The target is an ArnR1-like winged helix-turn-helix domain-containing protein.

Target sequence: MRRRSYIDVLVEILNEALNGCTKTRLIYRCNLNYQSSKRHLNKLLNARLLVKVKQTSNNATLYKTSEKGKELLQVLRRAKRLISG

Starting minibinder sequence: DDKKEVEFILLAVVEFLLTFPNSKKTQKIVYDYLKKLEKEPGFKDPELKKIAASLIKLLKKSEKKGVSEKEFVKFIRKVLGKIEKEIEKDEN

The two are predicted to dock like this:
């Protein structure tokens, strides 16, 4: 299995959370384990690149990429495309 | 807060540079992004200003003269340590 870099995981999380995502869905969709989820999610929340919001319909907590998170995501995605192209 | 935002952005940028130390294209994208970030409120902090300036200087040198991978990685690891130290100060 190919190892993902720290940056690969960061890009996946910010992308999946663009429109709001539950923690369980983020863990599943980004193939995170306990250590990865704790490390990446806490750092992103502390830096306000990811925020928690409440879903109005069921009061569920969603993780959503902030505007600064979107800016960083765009930079990292552009740079990754140039490496792979 | 504004400082923590900039700290993590610098951390992510530095980790990215370490992942792809030979890519001039990624260095150009990071350089342009760092120049934009200098306008952010979190860059009022003098230590973060110094860190960003050091990165910008390295990226300019790499573009104009070239920098060996070994020299580049050594410098970036030093910068990473400074960023981590600033993050630890803000958590205590």
């Amino acid at each position: 299995m190919r190892r993902r870099s720290y940056i690969d995981v960061l890009v996946e999380i910010l992308n999946e959370a663009l429109n709001g995502c539950t923690k369980t869905r983020l863990i599943y969709r980004c193939n995170l384990n306990y250590q990865s989820s704790k490390r990446h999610l806490n750092k992103l929340l502390n830096a306000r690149l990811l925020v928690k919001v409440k879903q109005t319909s069921n009061n569920a907590t969603l993780y959503k990429t902030s505007e600064k998170g979107k800016e960083l995501l765009q930079v990292l995605r552009r740079a990754k495309r140039l490496i792979s192209g | 807060d504004d400082k923590k935002e900039v700290e993590f952005i610098l951390l992510a940028v530095v980790e990215f540079l370490l992942t792809f130390p030979n890519s001039k294209k990624t260095q150009k994208i990071v350089y342009d992004y760092l120049k934009k970030l200098e306008k952010e409120p979190g860059f009022k902090d003098p230590e973060l200003k110094k860190i960003a300036a050091s990165l910008i200087k390295l990226l300019k040198k790499s573009e104009k003269k070239g920098v060996s991978e070994k020299e580049f990685v050594k410098f970036i690891r030093k910068v990473l340590g400074k960023i981590e130290k600033e993050i630890e100060k803000d958590e205590n």

All structures and effects on binding described here are computed predictions, not measurements.

## Glu5 to Asp

The mutant with binder Glu5 changed to Asp is predicted to associate less readily than its parent, the starting design. Glu5, in the binder's first helix, forms a salt bridge with target Arg48 and rests against Lys68, whereas the mutant cannot be placed reliably. Asp keeps the charge but is one methylene shorter, which suggests that reach matters here.

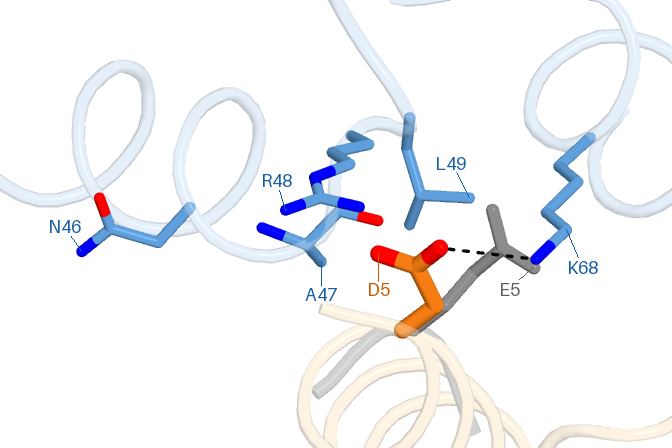
Glu5 to Asp, with the old side chain in gray, the new one in orange and target residues, including Arg48 and Lys68, in blue. These views use one predicted model apiece and draw its polar contacts as dashes; some don't hold up in repeat predictions, and the text doesn't count them.

## Glu5 to Gln

Given Glu5 to Gln, binding is expected to improve. The salt bridge to target Arg48 is lost, but Gln still touches Lys68, lies against Ala47 and hydrogen-bonds to the Ala47 backbone. A neutral amide with the reach of Glu apparently suits this site better than a carboxylate. This mutant becomes the parent.

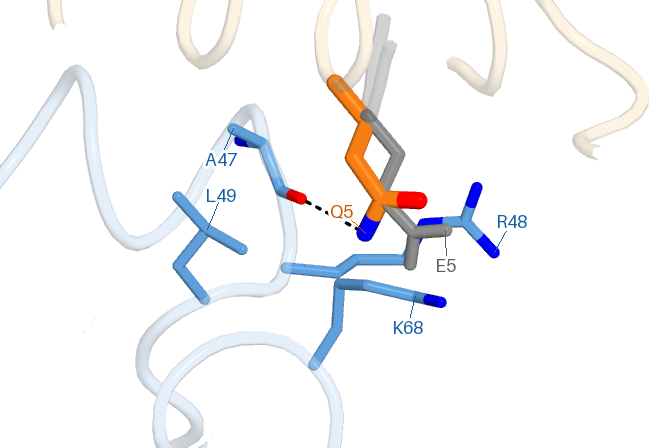
Glu5 to Gln beside target Ala47, Arg48, Leu49 and Lys68.

## Phe16 to Trp

With Phe16 to Trp, the binder ends up with far worse predicted binding. Phe16 projects from the first helix to lie among target Ile7, Leu76, Ala79 and Lys80. No dependable arrangement emerges for the mutant, perhaps because the larger indole does not fit a space suited to a phenyl ring. Phe16 stays.

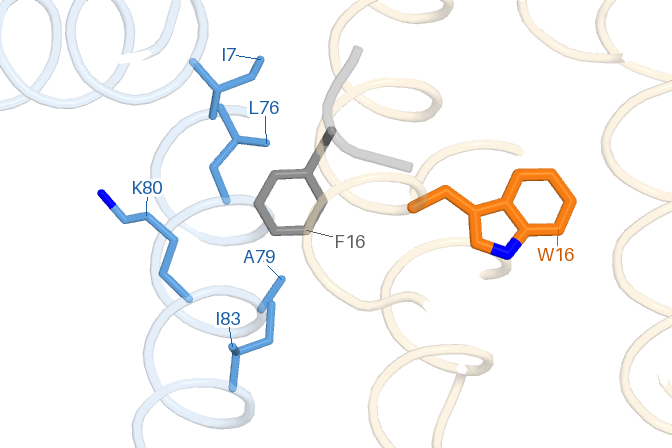
Phe16 to Trp, superimposed on the parent's pose, with target Ile7, Leu76, Ala79, Lys80 and Ile83.

## Phe20 to Leu

The Phe20 to Leu mutant is modelled as associating about as readily as the parent. Either side chain at this binder loop position touches target Ile83, so an aliphatic group seems to serve as well as a ring. The replacement is not carried forward.

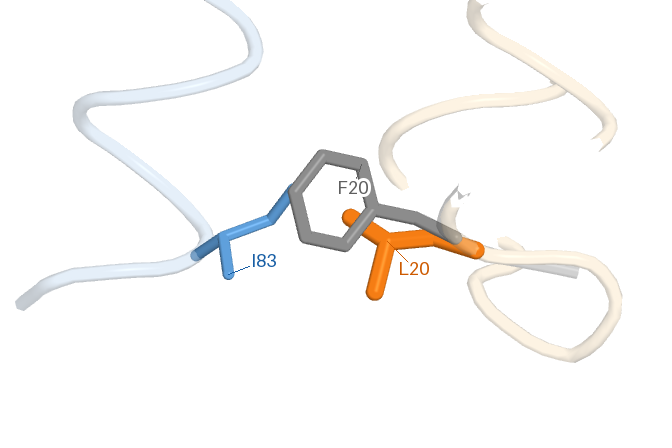
Phe20 to Leu next to target Ile83.

## Lys25 to His

Given Lys25 to His, expected binding is essentially unaltered. From the binder's second helix, His leans on target Leu82 as Lys does, and binder Ser23 comes into contact with target Ile83. Neither that addition nor the lysine's charge appears to count for much, and the parent keeps Lys25.

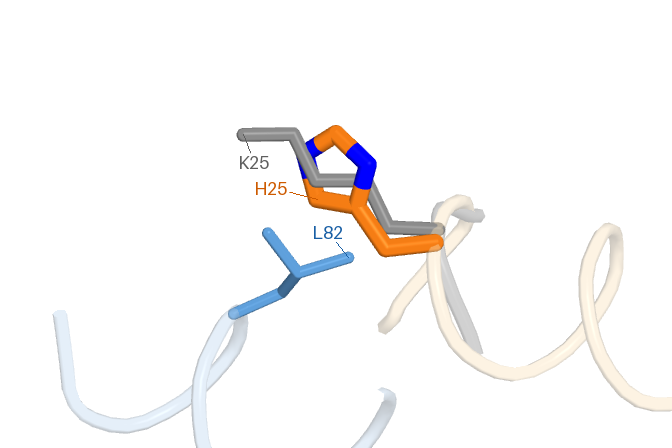
Lys25 to His next to target Leu82.

## Glu15 to Lys

As for Glu15 to Lys, the design is predicted to bind better. Glu15, in the first helix, lies against target Tyr6 and Ile7. Lys retains only the Tyr6 contact, while binder Ile9 gains one with target Leu49. These shifts do not clearly explain the gain, although the reversed charge may contribute. Lys15 joins Gln5 in the parent.

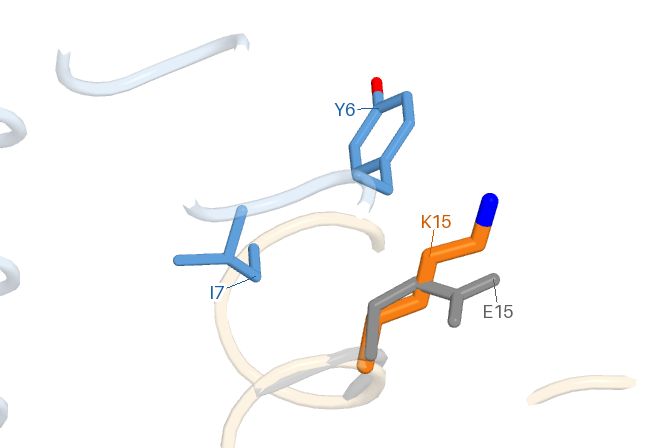
Glu15 to Lys with target Tyr6 and Ile7.

## Tyr33 to Phe

The Tyr33 to Phe mutant is computed to associate far less readily than the parent. Tyr33, in the second helix, covers target Leu72 and Val75; with Phe, the binder's placement becomes uncertain. Only a hydroxyl is removed, and these nonpolar contacts do not account for so large an effect. Tyr33 is retained.

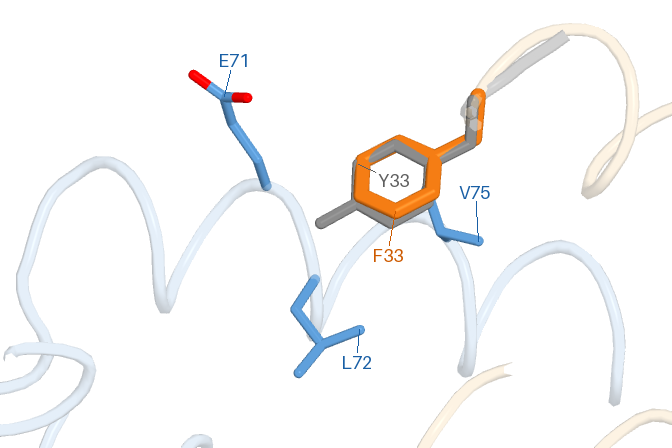
Tyr33 to Phe near target Glu71, Leu72 and Val75.

## Phe8 to Leu

Given Phe8 to Leu, diminished binding is expected. Phe8 extends from the first helix to target Leu10, Lys43, Leu44, Ala47 and Leu49. Leu keeps the contacts with Leu44, Ala47 and Leu49 and picks up target Tyr6, but no longer reaches Leu10 or Lys43. The smaller side chain probably fills this largely hydrophobic site less completely, and it is not adopted.

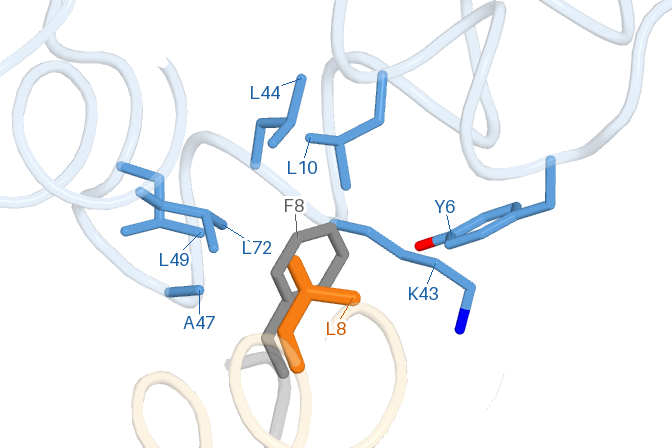
Phe8 to Leu among target residues including Tyr6, Leu10, Lys43, Leu44, Ala47 and Leu49.

## Gln5 to Ile

With Gln5 to Ile, modelled binding ends up far worse. The parent's Gln hydrogen-bonds to the backbone of target Ala47, which an Ile side chain cannot do, and the mutant has no well-defined docking position. Taken with Asp and Glu, this points to a need for a long polar side chain, preferably neutral. Gln5 remains.

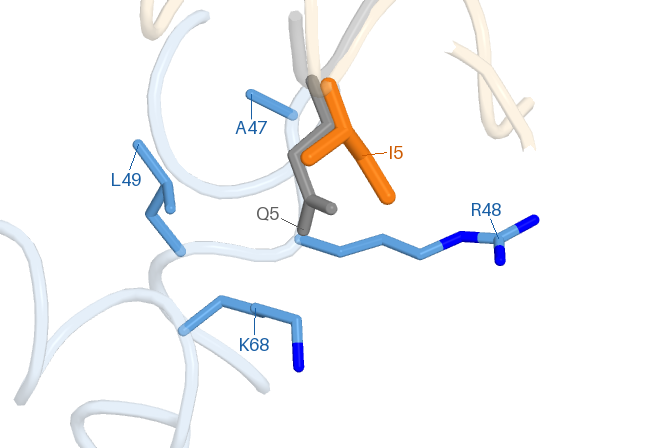
Gln5 to Ile beside target Ala47, Arg48, Leu49 and Lys68.

## Lys15 to Phe

The Lys15 to Phe mutant is predicted to associate much less readily than the parent. Lys15 rests against target Tyr6, a plausible partner for another ring, yet Phe yields no trustworthy complex. Since both Glu and Lys are accommodated, the position may prefer a flexible, charged side chain to a rigid, nonpolar one. The parent keeps Lys15.

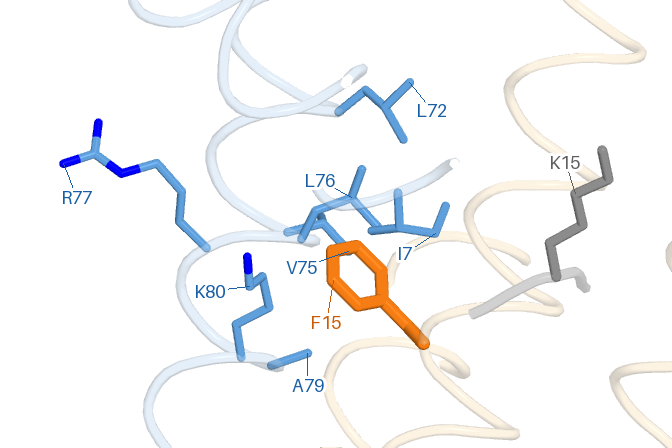
Lys15 to Phe, superimposed on the parent's pose, with target residues including Ile7, Leu72, Leu76 and Lys80.

## Glu91 to Trp

Given Glu91 to Trp, binding is expected to stay about the same. Glu91, in the binder's fourth helix, forms a salt bridge with target Lys43. Trp instead lies across Lys43, Asn46 and Ala47, and binder Lys15 gains a contact with target Ile7. The added packing may simply offset the lost ion pair. The parent is unchanged.

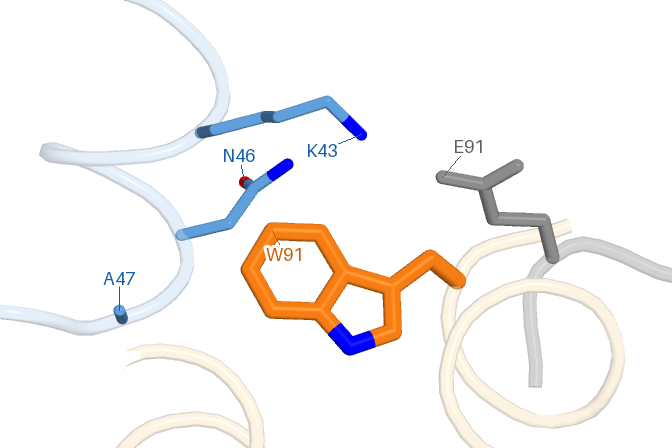
Glu91 to Trp with target Lys43, Asn46 and Ala47.

## Phe8 to Gln

As for Phe8 to Gln, the binder fares far worse in the prediction. Phe is surrounded by target Leu10, Lys43, Leu44, Ala47 and Leu49, whereas the mutant finds no convincing fit. Burying an amide among mostly nonpolar groups is probably costly, consistent with the order Phe, then Leu, then Gln. Phe8 stays.

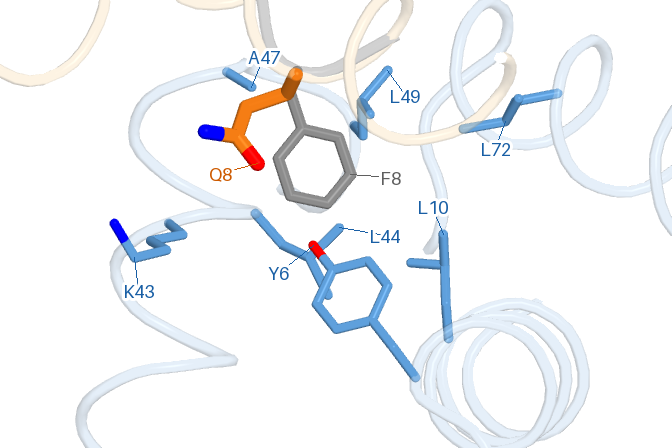
Phe8 to Gln, overlaid on the parent's pose, among target residues including Leu10, Lys43, Leu44, Ala47 and Leu49.

## Glu40 to Ala

The Glu40 to Ala mutant is modelled as associating far less readily than the parent. Glu40 reaches from a binder loop to form a salt bridge with target Lys68. Ala removes the carboxylate and leaves the binding geometry in doubt, suggesting that this ion pair helps to position the binder. The replacement is dropped.

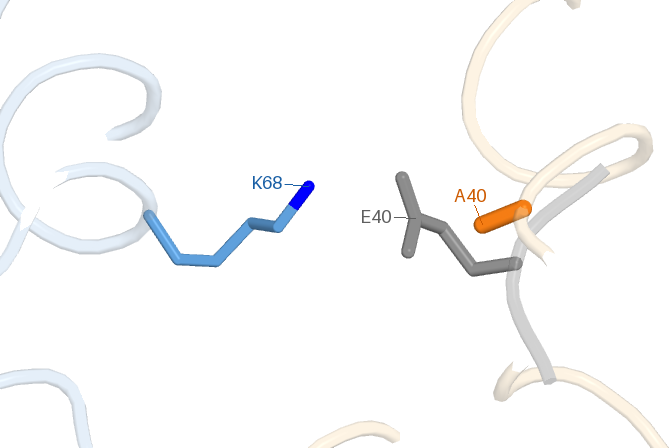
Glu40 to Ala, overlaid on the parent's pose, with target Lys68.

## Glu40 to Arg

Given Glu40 to Arg, expected binding is greatly diminished. The salt bridge to target Lys68 disappears and the binder sits differently, with Arg40 hydrogen-bonded to the backbone of target Leu82. Repulsion from Lys68 may encourage the move, but Ala also does badly, so loss of the acid is the likelier common cause. Glu40 is retained.

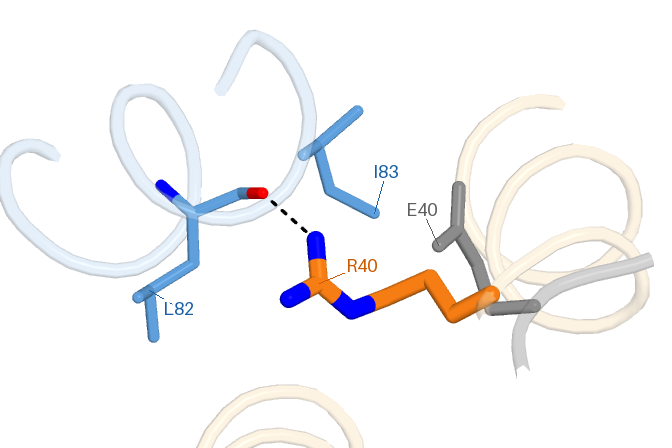
Glu40 to Arg, with the parent binder superimposed on the new pose, near target Leu82 and Ile83.

## Val6 to Tyr

With binder Val6 changed to Tyr, predicted binding ends up better. Val6, in the first helix, makes no consistent contact with the target, whereas Tyr reaches target Lys68. Binder Gln5 also exchanges its packing against target Ala47 for contact with Leu49 and an added hydrogen bond to the Arg48 backbone, and binder Lys15 meets target Ile7. The gain may reflect both the ring's reach and these adjustments. This mutant becomes the parent.

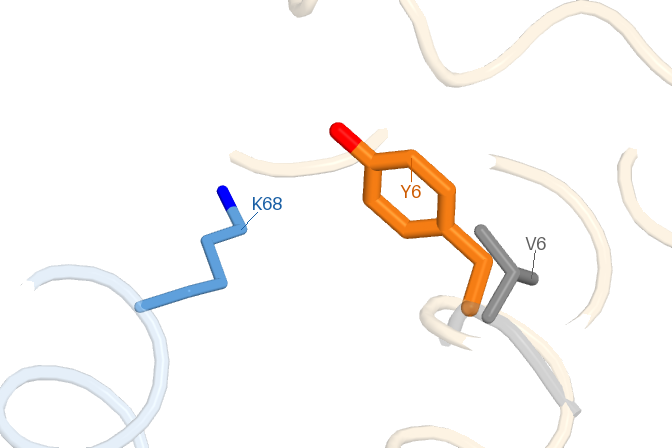
Binder Val6 to Tyr beside target Lys68.

## Thr19 to Glu and Ile29 to Val

The mutant combining Thr19 to Glu with Ile29 to Val is predicted to associate more readily than the parent. In the first helix, Thr19 has no regular partner on the target; Glu hydrogen-bonds to target Ser5, although it also approaches the similarly charged Asp8. In the second helix, Val keeps the contacts of Ile29 with target Arg78 and Ala79 but loses Leu82. The hydrogen bond is a plausible benefit, but neither replacement is tested alone, so neither can take the credit. Both are kept.

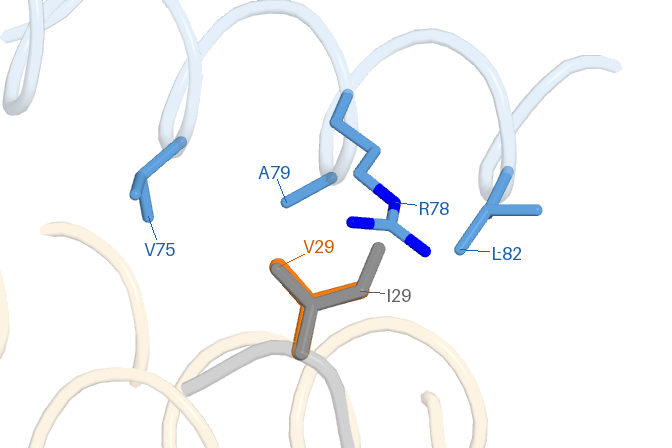
Ile29 to Val with target Val75, Arg78, Ala79 and Leu82.

## What the target asks of a binder

The best design in the series carries Glu5 to Gln, Val6 to Tyr, Glu15 to Lys, Thr19 to Glu and Ile29 to Val. It is predicted to bind far better than the starting design, and its interface is modelled with confidence.

Final sequence: DDKKQYEFILLAVVKFLLEFPNSKKTQKVVYDYLKKLEKEPGFKDPELKKIAASLIKLLKKSEKKGVSEKEFVKFIRKVLGKIEKEIEKDEN

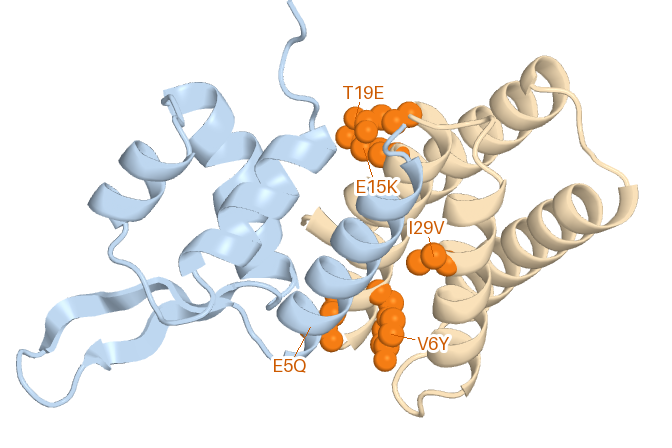
The whole final complex, with the target in pale blue, the binder in pale orange and the side chains that differ from the start as orange spheres.

The predictions favor an interface built on particular aromatic side chains of the binder: Phe8 against target Leu10, Leu44 and Leu49, Phe16 among target Ile7, Leu76 and Ala79, and Tyr33 on target Val75. Even the conservative choices of Leu at 8, Trp at 16 and Phe at 33 are disfavored, as is polar Gln at 8.

Around these residues, the predictions favor a long neutral amide at binder position 5 for the backbone of target Ala47 and Arg48, and both an acid at 40 and Tyr at 6 for target Lys68. Lys is the best residue tried at 15, and Glu19 with Val29 is favored as a pair. The replacements to avoid are Asp or Ile at 5, Phe at 15, and Ala or Arg at 40. Binder positions 20, 25 and 91 appear more forgiving, each accepting the replacement tried with little change in predicted binding.